Tuning a minibinder against a Streptomycetaceae FMN reductase-like protein

The target is an NADPH-dependent FMN reductase-like domain-containing protein from Streptomycetaceae, possibly just one domain of it.

Target sequence: MSRILAISGSLRAESFNTALLNALQPFAPKGMQIEVFKGLDELPHFNQDLEPNPPAGVVRLREAILEADGLIISTPEYNRSLPGVLKNALDWASRPYAQGVLTGKSIVAMSASPGPQGGIRALIQLKALLRDLGNFVVSGPEIAVPEVHTRLGVEADVQHVLTDPVTAGMVSHVLGGLRDAIDNGAGELVTRPLQTWSAAQV

Starting minibinder, 81 residues: SDDVDDDEDREEARELAEEYPGIDEDAIRRYLRAARSGDEDSFYYYKGAVLASGATEESRRNYPGAYRAAQIIVEYIEELA

In silico complex, binder last:
């Protein structure tokens, strides 16, 4: 049983990135359970002065990440980059440097938009950031879902279901890769050089 | 496909597509092949493709139970792996 925490970079009630995350469970490998995190808006701006006594929202985020075997992050593209609220969550989750709860996780990154580019710029930047923070980012086709409103079921029997076979195939493929990365400890392997360097600097 | 195992997968995919109209026969065949050959990359891909093919508006218009049919096919093929 793999426990996966899914994080949407959007706070909007009608976000397609949140809707995409809610549609993943049917396409996950057997034994993978996906839970979407709530409360990203409850995080104050990252501030090192707050680290000794982190606010409750930060504690809740960190505990959710710690308990997860792997992560899925879906981001919109705001102004050609990541949303500020998502960057802030990653700032909190990556502390202390090289020893945060995020460090060493295996992660699937994706993006979605109603437009033709599917948020690809934000996705590329997110993947680079996660790698730099000491994570294993699952390889595979880019999951930047264009015109996502046409690829999600709206009627009750297919609500929370991907309705585009190519998109669903690509999603299922990378979720299989996430299970394999978790089972093989890929996150621990990619984290070791960062932690070795960090220990030498202290 | 070019071998004997693919001929068996074609036959079984045809039978499944006849029992569960509205699901893409070629996707079923490729999923069966992946399950039996141990090709994990194709296995995950075709799981998603088969499942979603039952969720399209076209498939459900042609066969109202198409999504449930896709689920049954996926459950069956996962037992083979």
């Amino acid at each position: 049983m793999s426990r996966i925490l899914a994080i949407s970079g959007s706070l909007r009630a009608e976000s397609f990135n949140t809707a995409l995350l809610n549609a993943l469970q049917p396409f996950a490998p057997k034994g993978m359970q996906i839970e979407v995190f709530k409360g990203l808006d409850e995080l104050p701006h990252f501030n090192q002065d707050l680290e000794p006594n982190p606010p409750a929202g930060v504690v809740r985020l960190r505990e959710a990440i710690l308990e997860a075997d792997g992560l899925i992050i879906s981001t919109p593209e705001y102004n050609r980059s990541l949303p500020g609220v998502l960057k802030n969550a990653l700032d909190w989750a990556s502390r202390p440097y090289a020893q945060g709860v995020l460090t060493g996780k295996s992660i699937v990154a994706m993006s979605a938009s109603p437009g033709p580019q599917g948020g690809i710029r934000a996705l590329i930047q997110l993947k680079a950031l996660l790698r730099d923070l000491g994570n294993f980012v699952v390889s595979g086709p880019e999951i930047a879902v264009p015109e996502v409103h046409t690829r999600l079921g709206v009627e009750a029997d297919v609500q929370h279901v991907l309705t585009d076979p190519v998109t669903a195939g690509m999603v299922s493929h990378v979720l299989g890769g996430l299970r394999d990365a978790i089972d093989n400890g890929a996150g621990e392997l990619v984290t070791r050089p960062l932690q070795t360097w960090s220990a030498a600097q202290v | 496909s070019d071998d004997v195992d693919d001929d068996e997968d074609r036959e079984e995919a045809r039978e499944l597509a006849e029992e569960y109209p509205g699901i893409d026969e070629d996707a079923i065949r490729r999923y069966l092949r992946a399950a039996r050959s141990g090709d994990e990359d194709s296995f995950y891909y075709y799981k998603g493709a088969v499942l979603a093919s039952g969720a399209t508006e076209e498939s459900r218009r042609n066969y109202p139970g198409a999504y449930r049919a896709a689920q049954i096919i996926v459950e069956y093929i996962e037992e083979l792996a």

The target's site comprises a helical stretch from Pro165 to Asp180, the preceding loop from Glu155 to Asp164, and a patch from Pro26 to Lys30. All structures and binding outcomes here come from computation, not experiment. Each mutant is made from, and compared with, the best design so far, called the incumbent.

Binder Tyr67, in helix 5, rests on the target's Val158 and Val161, while binder Ala69 makes no lasting contact. How does Tyr67Trp + Ala69Gly look for binding?

Result: Promising; predicted binding improves, and this mutant becomes the incumbent. The larger tryptophan ring keeps the valines and reaches the target's Pro26, while Gly69 stays off the interface. Because the mutations come together, neither can take the credit.

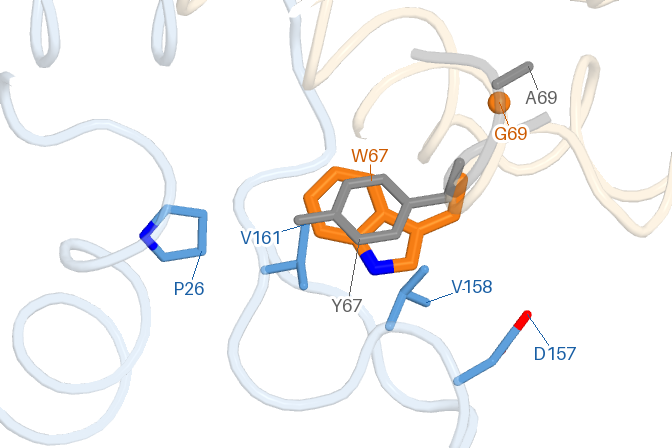
Tyr67Trp + Ala69Gly near target Pro26, Asp157, Val158 and Val161, with old side chains gray, new ones orange and target residues blue. These views use one predicted model apiece and draw its polar contacts as dashes; the text follows the consensus of the predictions, so the two can differ.

Binder Tyr45, in helix 3, lies against the target's Gly169, Met170 and His173. What does Tyr45Leu do to the interaction?

Result: It loosens the modelled interaction greatly, and no reliable bound arrangement emerges. A flat ring probably covers the surface over the target's glycine better than branched leucine does.

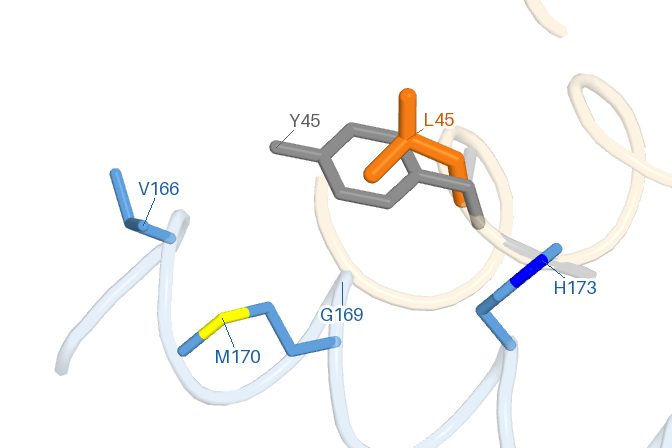
Tyr45Leu beside target Val166, Gly169, Met170 and His173.

Binder Glu40, in helix 3, sits near the target's Asp180, also negatively charged. Would Glu40Arg help or hurt?

Result: Help, the prediction says, and Arg40 joins the incumbent. It forms a salt bridge with Asp180, while binder Tyr44 gains a hydrogen bond to that aspartate and leaves the target's Pro29. Turning repulsion into attraction is the likely benefit.

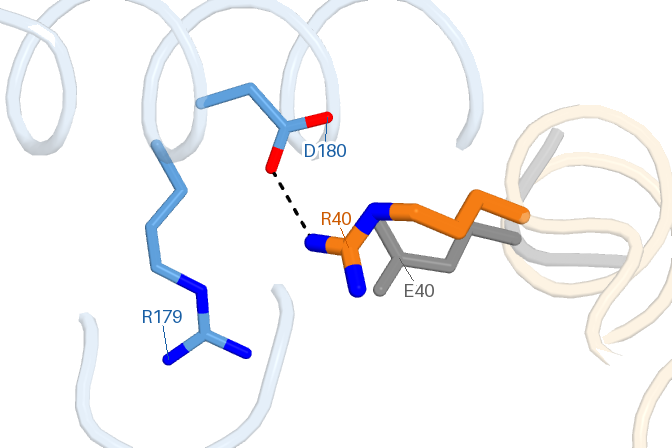
Glu40Arg beside target Arg179 and Asp180.

Binder Tyr44, in helix 3, leans on the target's Gly176 and Asp180, hydrogen bonding to the latter. Does the Tyr44Asp mutant hold on more tightly?

Result: Seemingly not; its computed grip loosens. Asp44 keeps Gly176 and makes a salt bridge with the target's Arg179, but loses Asp180. The new bridge apparently cannot repay the lost ring and the extra negative charge near Asp180.

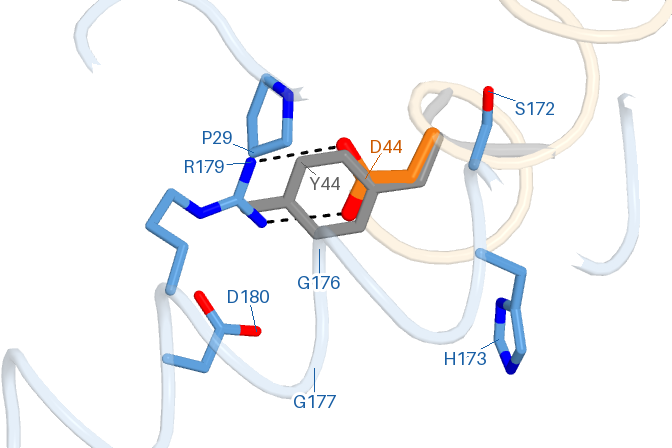
Tyr44Asp among target Pro29, Ser172, His173, Gly176, Gly177, Arg179 and Asp180.

Binder Asp41, in helix 3, meets the target's His173, and binder Glu78, in helix 5, grazes the target's Lys30. Could Asp41His + Glu78Arg cost the binder some grip?

Result: Yes, the predicted grip loosens sharply, leaving no trustworthy placement on the target. Histidine might crowd His173, or arginine might repel Lys30; the pair cannot be separated here.

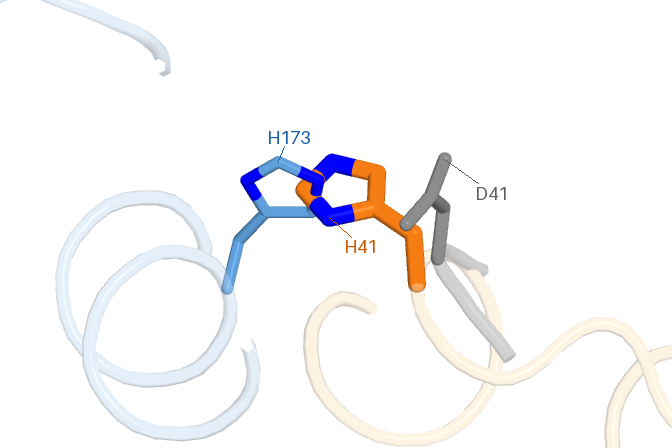
Asp41His beside target His173, with the mutant laid onto the incumbent's pose.

With Arg40 now present, binder Tyr45 still covers the target's Gly169, Met170 and His173. How does Tyr45Leu look in this background?

Result: Very poor; computed binding deteriorates steeply. This time leucine can be placed, touching Gly169 and His173 but missing Met170, and binder Asp41 ends up near the like-charged target Asp180. Both backgrounds suggest that the tyrosine's breadth and reach matter.

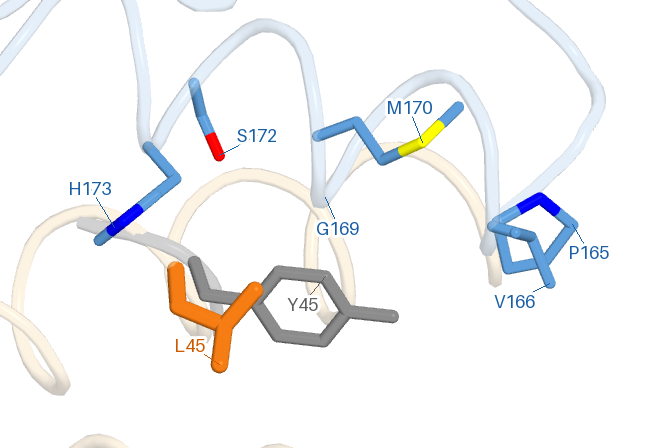
Tyr45Leu among target Pro165, Val166, Gly169, Met170, Ser172 and His173.

Binder Trp67 spans the target's Pro26, Val158 and Val161. What does Trp67Phe do to the interaction?

Result: Nothing notable; the modelled interaction holds, and the incumbent stays. Phenylalanine keeps the valines and gives up Pro26, so that extra reach seems dispensable.

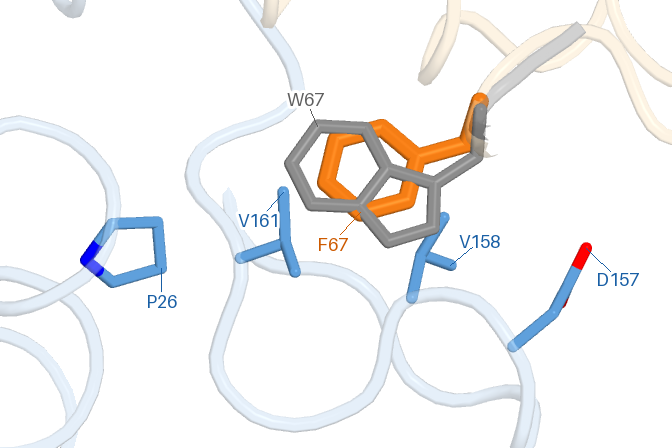
Trp67Phe near target Pro26, Asp157, Val158 and Val161.

Binder Glu78 only brushes the target's Lys30. Would Glu78Ala help or hurt?

Result: Hurt, and by a large predicted margin. Ala78 has no persistent target contact, while binder Tyr44 picks up the target's Pro29 and binder Arg60 settles against the target's Glu155. These shifts do not explain so big a drop, though the lost negative charge may matter.

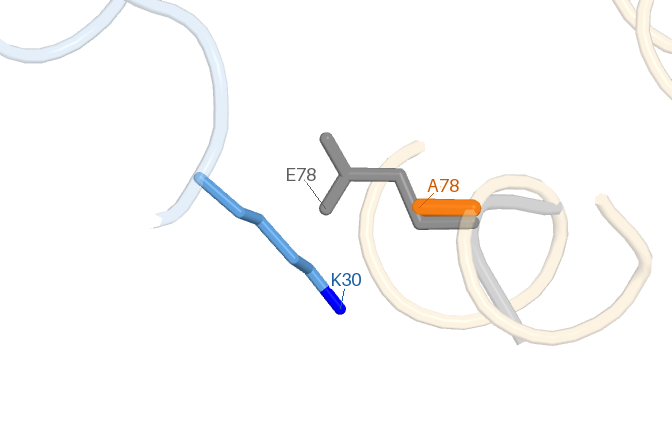
Glu78Ala near target Lys30.

Binder Ala55, in helix 3, sits against the target's Thr163. Does the Ala55Leu mutant hold on more tightly?

Result: Seemingly not; its modelled grip is far looser. Leucine adds the target's Glu155 and Val161, but binder Arg60 loses its salt bridge to target Asp157, and both Arg60 and binder Trp67 lose target Val158. The new contacts appear to come at the neighbours' expense.

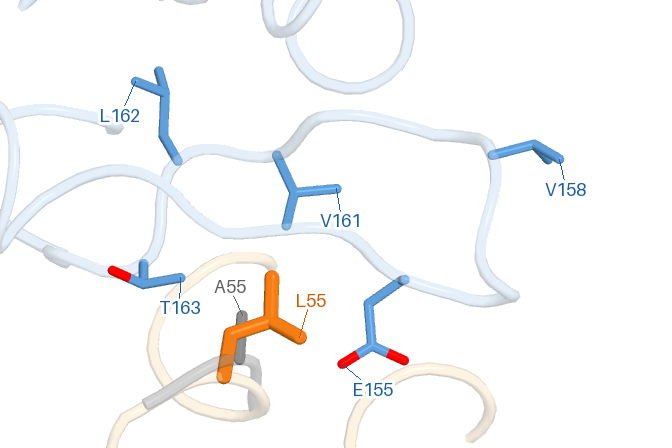
Ala55Leu beside target Glu155, Val158, Val161, Leu162 and Thr163.

Binder Tyr31, in helix 2, has no regular target partner, whereas binder Trp67 touches the target's Pro26, Val158 and Val161. Could Tyr31Phe + Trp67Tyr cost some grip?

Result: No, the predicted grip stays about as before, and the incumbent remains. Phe31 is off the interface, and Tyr67 keeps only the valines. Binder Tyr44 trades its hydrogen bond to target Asp180 for contact with target Pro29. Tryptophan again looks optional, leaving open whether Gly69 contributed to the first mutant's gain.

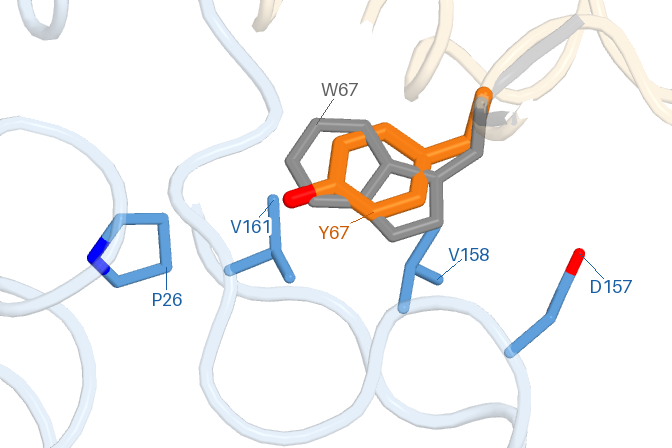
Trp67Tyr near target Pro26, Asp157, Val158 and Val161.

Binder Asp9, in helix 1, has no lasting contact with the target. How does Asp9Ile look for binding?

Result: Unremarkable, with computed binding essentially unchanged and the incumbent retained. Isoleucine finds no partner either, which probably explains why removing this charge matters little.

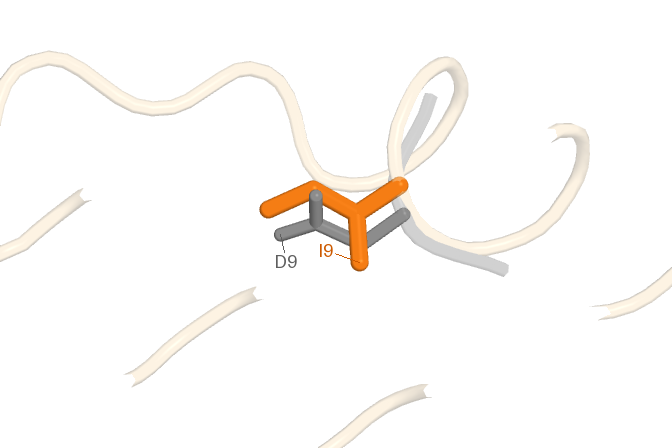
Asp9Ile, with no target residue near enough to draw.

In helix 3, binder Leu51 nestles against the target's Pro26 and Phe27, and binder Ala55 against the target's Thr163. What does Leu51Arg + Ala55Glu do to the interaction?

Result: It severely loosens the predicted interaction, and no dependable complex emerges. Arginine brings charge to a nonpolar patch, and glutamate brings bulk and charge near the target's acidic Glu155. Either could be responsible.

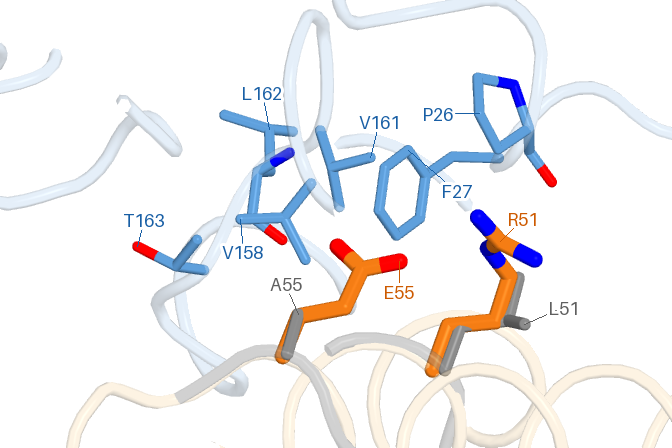
Leu51Arg + Ala55Glu near target Pro26, Phe27, Val158, Val161, Leu162 and Thr163, with the mutant laid onto the incumbent's pose.

Binder Ala55 offers the target's Thr163 just a methyl group. Would Ala55Ser help or hurt?

Result: Hurt, heavily, according to the prediction. Serine keeps Thr163 and hydrogen bonds to target Glu155, and binder Trp67 gains target Phe27 and Glu155. Yet, as with leucine, binder Arg60 loses target Asp157, and both Arg60 and Trp67 lose target Val158. Even an added hydroxyl seems to disturb the fit against this loop.

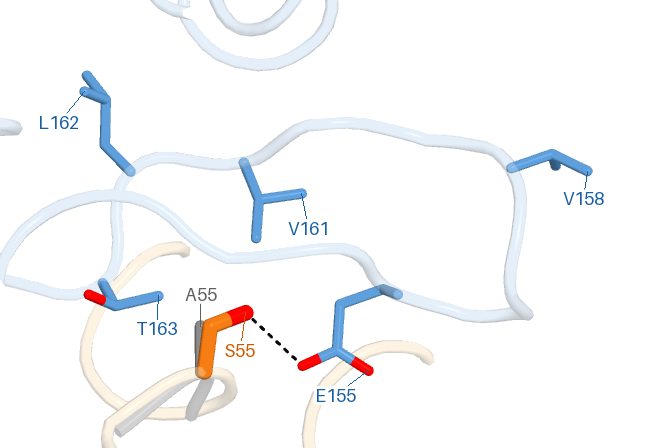
Ala55Ser beside target Glu155, Val158, Val161, Leu162 and Thr163.

Binder Arg40 pairs with the target's Asp180. Does the Arg40Lys mutant hold on more tightly?

Result: Seemingly not; its computed grip stays similar, so Arg40 is kept. Lysine preserves the salt bridge, while binder Tyr44 adds contact with target Pro29 and a hydrogen bond to target Arg179. Either positive side chain appears to serve.

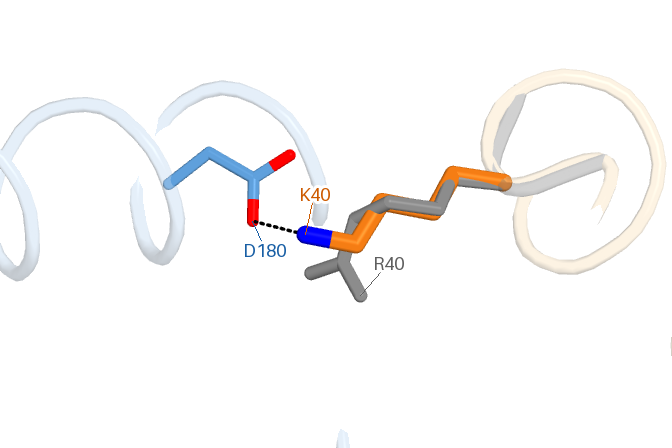
Arg40Lys beside target Asp180.

Starting again from binder Arg40 and its salt bridge to the target's Asp180, could Arg40Tyr cost some grip?

Result: Yes, the modelled grip loosens. Tyr40 finds no steady partner, and binder Tyr44 loses its hydrogen bond to Asp180. Binder Asp41 gains a backbone hydrogen bond with target His173, and Tyr44 regains target Pro29, but these apparently cannot replace the charge pair.

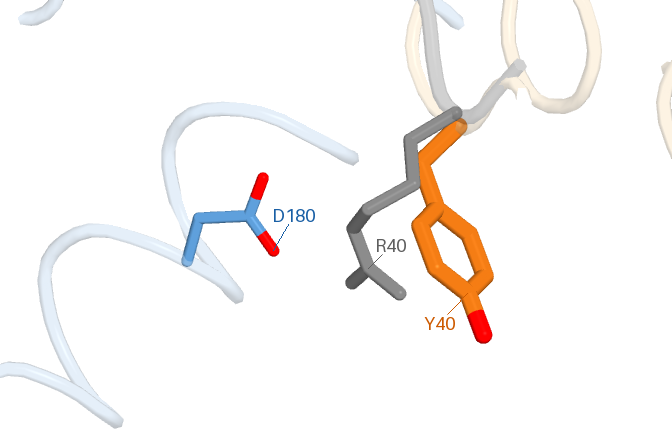
Arg40Tyr near target Asp180.

Binder Tyr45 lies over the target's Gly169, Met170 and His173, and binder Gly48, one helical turn away, makes a backbone hydrogen bond with the target's Ser172. How does Tyr45Ser + Gly48Leu look for binding?

Result: Very poor; predicted binding deteriorates greatly, with no credible docked arrangement. Serine removes the ring, and leucine adds bulk where the helices approach closely. Both are plausible causes, and neither is tested alone.

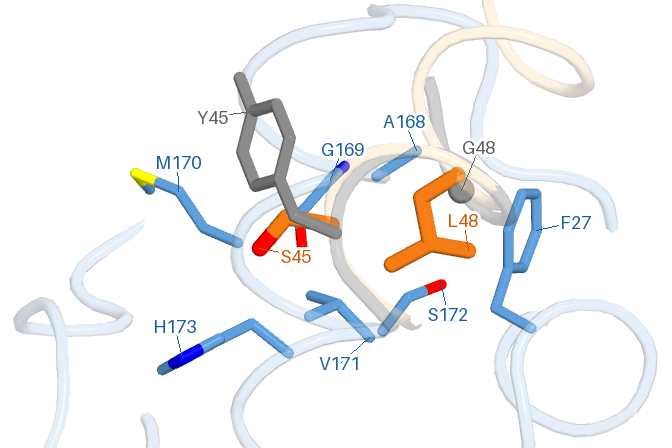
Tyr45Ser + Gly48Leu near target Phe27, Ala168, Gly169, Met170, Val171, Ser172 and His173, with the mutant laid onto the incumbent's pose.

The best design overall carries Glu40Arg + Tyr67Trp + Ala69Gly. It is predicted to bind far better than the start, through a confidently modelled interface.

Final sequence: SDDVDDDEDREEARELAEEYPGIDEDAIRRYLRAARSGDRDSFYYYKGAVLASGATEESRRNYPGAWRGAQIIVEYIEELA

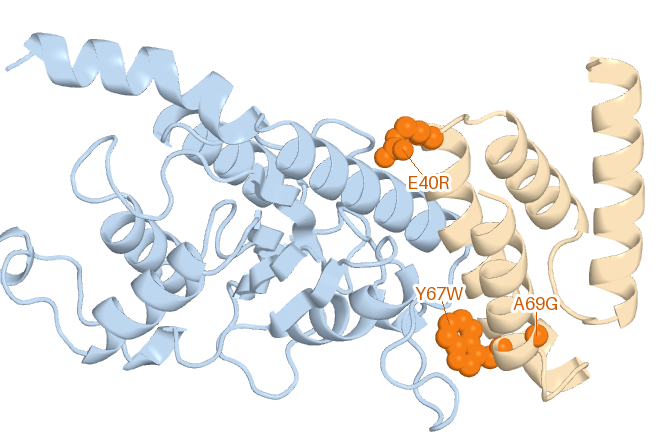
The whole final complex, with the target pale blue, the binder pale orange and the side chains that differ from the start as orange spheres.

For this target, the predictions favor a binder whose helix 3 carries most of the interface. They prefer arginine or lysine at binder position 40, opposite target Asp180, and tyrosines at 44 and 45, covering the target's helix around Gly176 and Gly169. Binder position 55 favors alanine, apparently leaving binder Arg60 free to pair with target Glu155 and Asp157. At binder position 67, tryptophan, phenylalanine and tyrosine all appear to suit the target's valines.

Binder Glu78 is worth keeping, although its contacts do not show why. So, more tentatively, are binder Asp41, Gly48 and the nonpolar Leu51, each changed only in a pair. Binder Lys47, hydrogen bonded to the backbone of target Ala28, and binder Ala52 and Thr56, against target Pro165, contribute contacts but remain untested.

The predictions advise against an acidic or neutral replacement for the binder's positive charge at 40, giving up the rings at 44 or 45, or enlarging Ala55, even when the replacement makes a new contact of its own.